User: The target is a bacterial ATP-dependent DNA ligase: MKNLEEYNKKRDFEQTAEPEGKIKSSKGKLKFVVQRHAASRLHYDFRLEMDGVLKSWAVPKGPSLNPADKRLGMMVEDHPFDYRTFEGSIPEGNYGAGEVEIWDEGTYEPLNKVSGRTDDQTMQQELKSGSVKIIMHGKKLKGEFALVKIKNAEDGNPWLLIKHKDEFAADHYDAEENTDPDSKVSEYLRAKKKVVAAAGKKRR

The starting nanobody, numbered sequentially like the target, is: EVQLVESGGGLVQAGGSLRLSCVASGITLGGNLLAWYRQPPGNERDWVATIFDDQTLYADSVKGRFTVSRDNAKNTLYLQMNSLEPEDTATYYCWDDKNKIWGQGTLVTVSS

Reply: However plausible, all the structures and binding effects here are predictions, not measurements.

User: The first trial makes two CDR2 replacements, Asp54→Pro and Leu57→Ile. Asp54 forms a salt bridge with target Lys61, and Leu57 rests against target Pro60, Leu72, Gly73 and Met74. Does the variant outperform the starting design?

Reply: No, it is predicted to underperform badly, with no reliable pose. Proline cannot keep the salt bridge, but either replacement could be responsible.

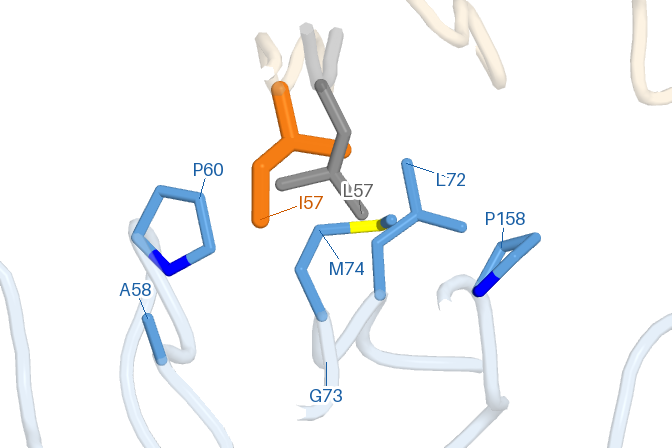
Leu57→Ile near target Pro60, Leu72 and Met74, with the old side chain gray, the new one orange and target residues blue. Here and below, any dashes link polar atoms that lie close in one sampled model; the text follows the consensus of the predictions, so the two can differ.

User: Does Leu57→Pro alone, at that same largely nonpolar patch, weaken or strengthen the grip?

Reply: It greatly weakens the predicted grip, and no convincing complex emerges. Proline has less reach and lacks a backbone NH, so it may spoil both the packing and CDR2's shape.

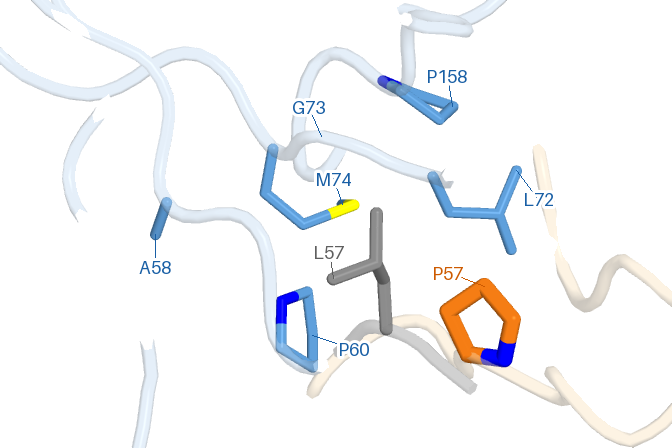
Leu57→Pro beside target Pro60, Leu72 and Met74.

User: Binder Phe52 lies against target Lys70 and Leu160. How does Phe52→Tyr with Leu57→Glu rank?

Reply: Far below the incumbent, still the starting design, in the predictions. The pose is uncertain. A carboxylate probably suits Leu57's greasy surroundings poorly, though the tyrosine may contribute.

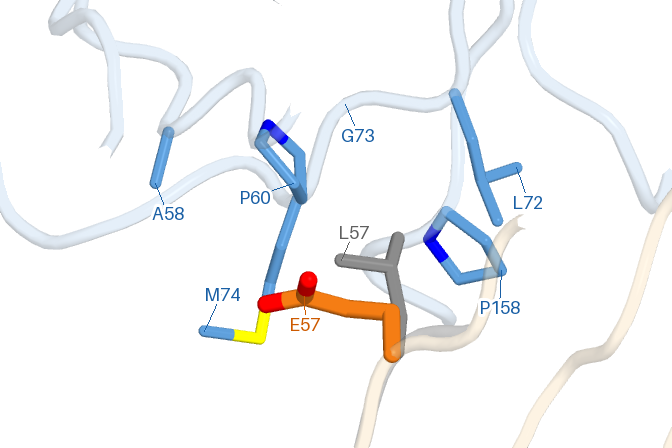
Leu57→Glu overlaid on the earlier pose, near target Pro60, Leu72 and Met74.

User: Binder Thr50 contacts target Leu72, while CDR3's Asp97 grazes target Ile150 and Lys151. Does Thr50→Ser with Asp97→Tyr compromise binding?

Reply: No, predicted binding roughly matches the incumbent, which stays. Ser50 only brushes target Met74, Tyr97 settles against target Ala153 and Pro158, and binder Asp60 loses its salt bridge with target Lys10. The gains and losses may cancel.

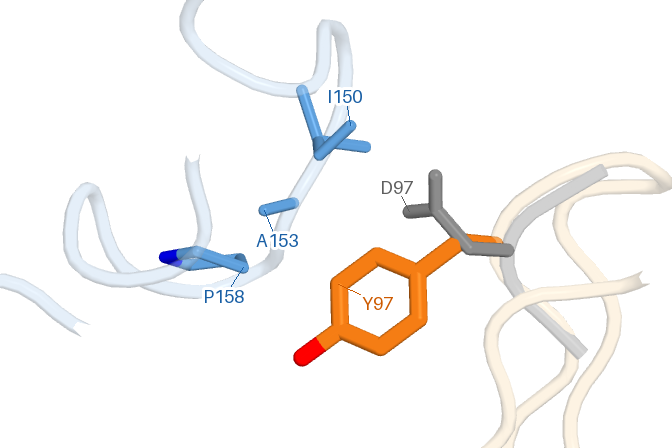
Asp97→Tyr near target Ile150, Ala153 and Pro158, with the old binder overlaid on the new pose.

User: Binder Gln55 touches target Lys61 and Leu72 and hydrogen-bonds to the backbone of Lys70 and Leu72. Does Gln55→Asp with Leu57→Glu outperform the incumbent?

Reply: No, it is predicted to do far worse, without a dependable pose. Aspartate is shorter and lacks glutamine's hydrogen-bond donor, but Glu57 also appeared in an earlier setback, so the blame is unclear.

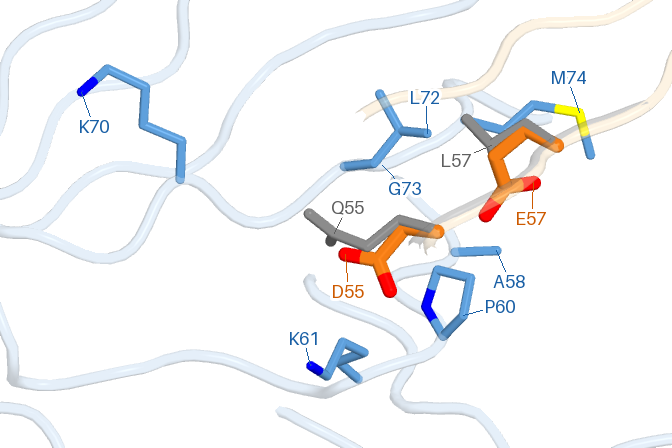
Gln55→Asp and Leu57→Glu overlaid on the earlier pose, near target Lys61, Lys70, Leu72 and Met74.

User: Binder Asp54 pairs with target Lys61, and Thr56 skims target Arg41, Pro60 and Leu72. What does Asp54→Ile with Thr56→Val do to the grip?

Reply: It weakens it sharply in the model, leaving no trustworthy pose. Losing the charge partner of Lys61 is a plausible cause, though the valine's effect cannot be separated.

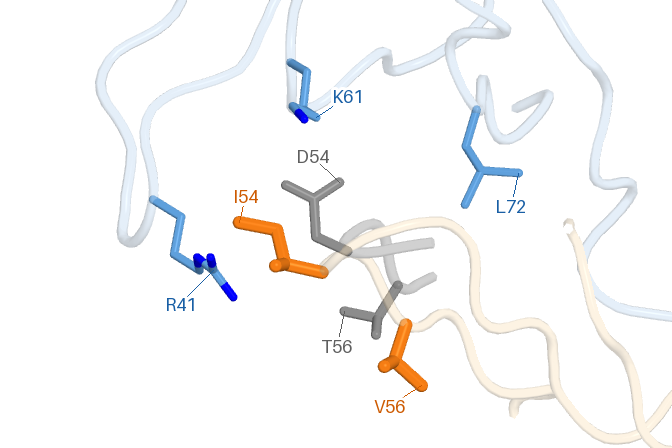
Asp54→Ile and Thr56→Val near target Arg41, Lys61 and Leu72.

User: How does Thr50→Pro rank, at the CDR2 position touching target Leu72?

Reply: Above the incumbent in predicted binding, so it takes over. Pro50 contacts both Leu72 and Met74 of the target, and its compact nonpolar ring probably suits that pair. The gain comes despite binder Leu57 leaving Leu72 and binder Asp60 losing its bridge to target Lys10.

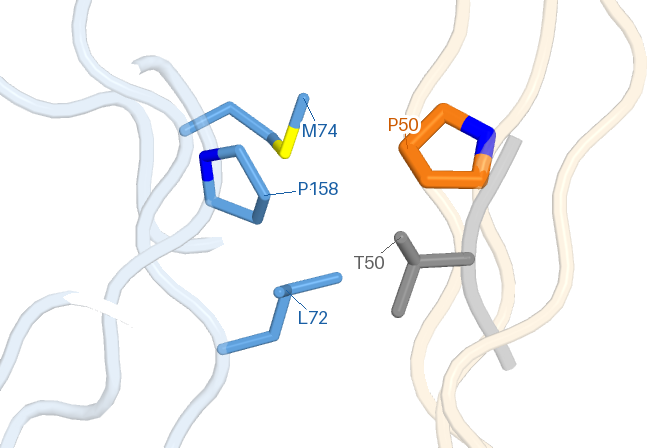
Thr50→Pro beside target Leu72, Met74 and Pro158.

User: Binder Leu57 now touches target Ala58 and Met74, and binder Tyr58 leans on target Arg41. Does Leu57→Pro with Tyr58→Phe compromise binding?

Reply: Yes, severely, according to the prediction, and no pose is credible. Pro57 was already damaging alone, so this says little about phenylalanine.

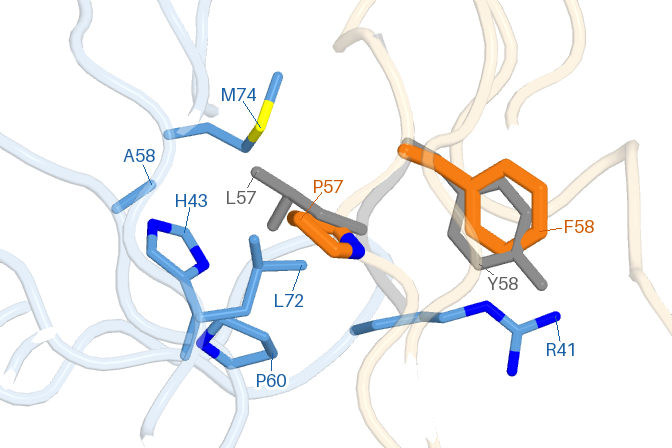
Leu57→Pro and Tyr58→Phe overlaid on the earlier pose, near target Arg41, Ala58 and Met74.

User: CDR1's Leu33 sits against target Ile150 and Pro158. Does Leu33→Phe, with Tyr58→His beside target Arg41, outperform the incumbent?

Reply: No, it is predicted to fall far short, with no reliable placement. The larger ring at 33 may crowd its neighbors, but the histidine could also matter.

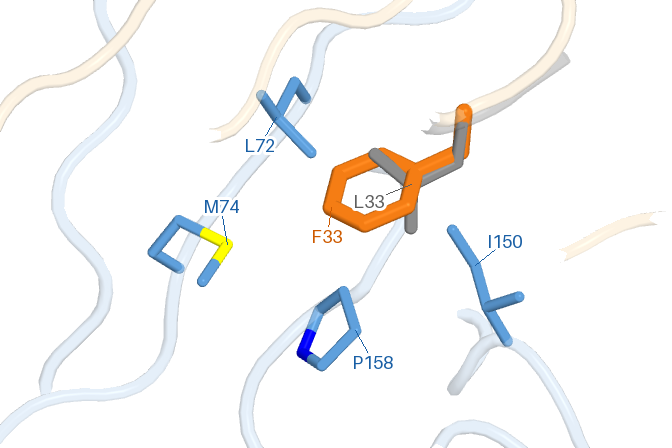
Leu33→Phe overlaid on the earlier pose, near target Ile150 and Pro158.

User: Binder Pro50 contacts target Leu72 and Met74, and Asp54 still pairs with target Lys61. Does Pro50→Met with Asp54→Arg weaken or strengthen the grip?

Reply: The predicted grip is much weaker and the pose doubtful. Arginine would face a like charge, and methionine may be too long, though neither is tried alone.

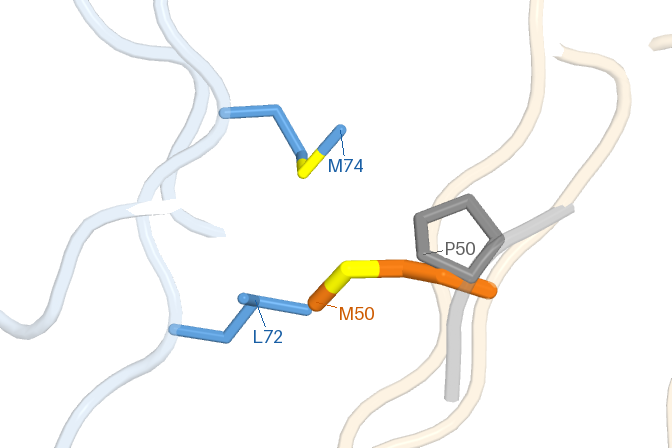
Pro50→Met overlaid on the earlier pose, beside target Leu72 and Met74.

User: How does Tyr58→Asn rank, replacing the binder's ring against target Arg41?

Reply: Above the incumbent in the predictions, so Asn58 is carried forward with Pro50. It makes only glancing contact with Arg41, and binder Leu57 leaves target Ala58. These contacts do not explain the gain.

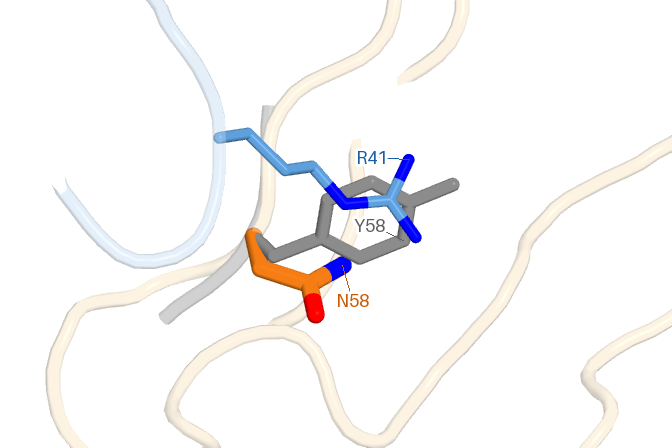
Tyr58→Asn beside target Arg41.

User: CDR3's Lys100 hydrogen-bonds to the backbone of target Lys151. Does Lys100→Glu compromise binding?

Reply: Yes, predicted binding drops steeply. The binder adopts a different pose, where Glu100 has no lasting target contact. A negative charge may be unwelcome near the target loop carrying Glu154 and Asp155.

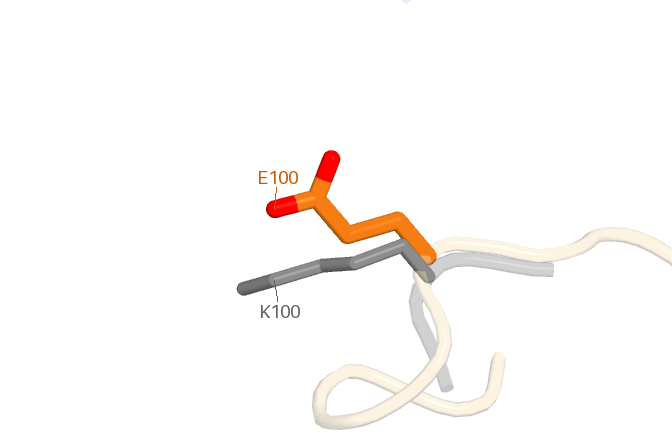
Lys100→Glu with the old binder overlaid on the new pose and no target residue close enough to draw.

User: Binder Phe52 now lies against target Lys70, Leu72 and Leu160. Does Phe52→Leu outperform the incumbent?

Reply: No, it is predicted to underperform. Leucine scarcely reaches those three residues. Binder Leu33 also loses target Pro158, Leu57 loses target Pro60, and Gly64 loses its backbone hydrogen bond to target Ser40. The broad ring probably fills space that leucine cannot.

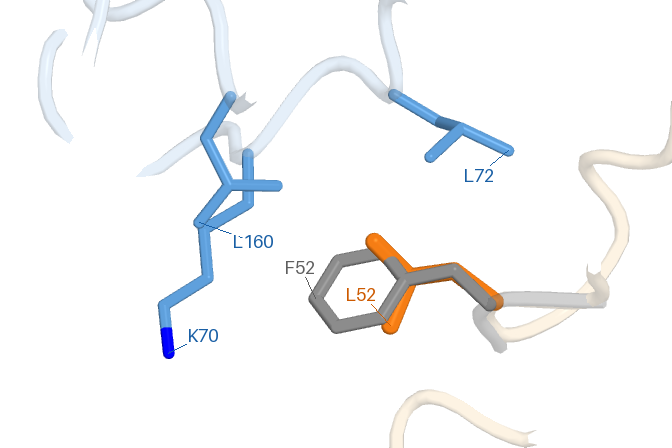
Phe52→Leu near target Lys70, Leu72 and Leu160.

User: Binder Pro50 and Phe52 both touch target Leu72. What does Pro50→Phe with Phe52→Tyr do to the grip?

Reply: It weakens it greatly in the model. Phe50 meets target Met74 and Pro158 and Tyr52 keeps Lys70 and Leu160, but both lose Leu72. Binder Leu57 picks up Leu72, and Thr56 gains a hydrogen bond to target Arg41. However, framework Trp47 leaves target Asn157, and Gly64 and Phe66 lose backbone hydrogen bonds to target Ser40 and Arg41. The combined bulk may displace the binder.

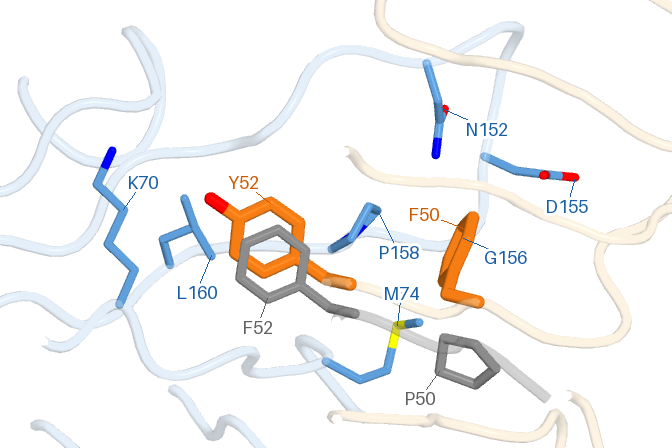
Pro50→Phe and Phe52→Tyr near target Lys70, Met74, Pro158 and Leu160.

User: Binder Leu57 now contacts target His43, Pro60 and Met74, and Asp97 contacts target Ile150. How does Leu57→Ile with Asp97→Ser rank?

Reply: Above the incumbent in predicted binding, and both replacements are kept. Ile57 retains His43 and Pro60 but not Met74, Ser97 just grazes Ile150, and binder Lys100 loses its hydrogen bond to target Lys151. Removing a charge beside nonpolar Ile150 may help, but neither replacement can be credited alone. Isoleucine is tolerated here, which casts suspicion on Pro54 in the first trial.

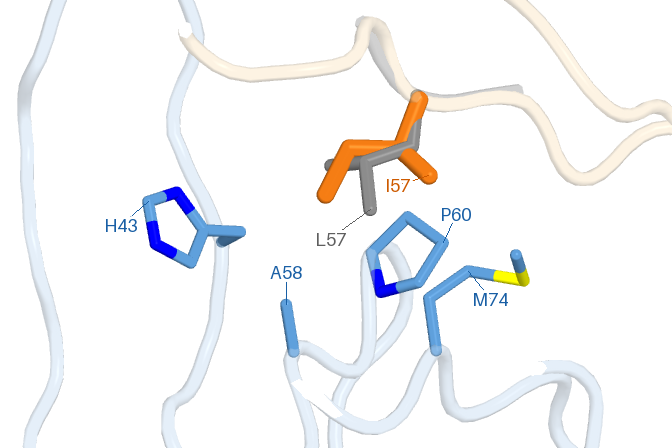
Leu57→Ile near target His43, Ala58, Pro60 and Met74.

User: Which design is best overall?

Reply: The one carrying Thr50→Pro, Leu57→Ile, Tyr58→Asn and Asp97→Ser, which has a confidently modelled interface and is predicted to bind far better than the start: EVQLVESGGGLVQAGGSLRLSCVASGITLGGNLLAWYRQPPGNERDWVAPIFDDQTINADSVKGRFTVSRDNAKNTLYLQMNSLEPEDTATYYCWDSKNKIWGQGTLVTVSS

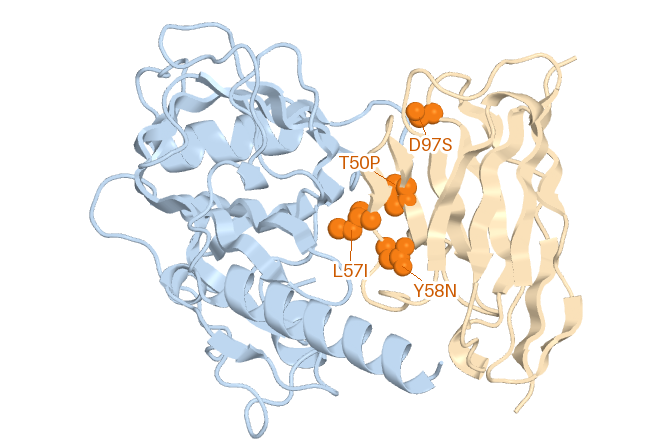
The final complex, with the target pale blue, the binder pale orange and the changed side chains as orange spheres.

User: What does this target want from a binder?

Reply: The predictions favor a closely fitted CDR2: compact proline at 50 against target Leu72 and Met74, phenylalanine at 52 against Lys70, Leu72 and Leu160, and leucine or isoleucine at 57 near Pro60. Asp54 pairs with target Lys61, and Gln55 bonds to the target backbone. Both look worth keeping, although neither is replaced alone. Asparagine is preferred to tyrosine at 58, and serine is acceptable at 97.

Around that core, binder Leu33 covers target Ile150 and Pro158, and Trp47 covers Met74 and Asn157. Binder Tyr37, Trp95, Lys100 and Trp102 meet the target's Asn152–Asp155 loop, while Asp60, Gly64 and Thr67 hydrogen-bond to target Tyr95, Ser40 and Arg41, respectively.

The predictions argue against proline at 57, leucine at 52 and glutamate at 100. With less certainty, since these come only in pairs, they also disfavor glutamate at 57, tyrosine at 52, bulky residues at 33 or 50, and removing the negative charge at 54.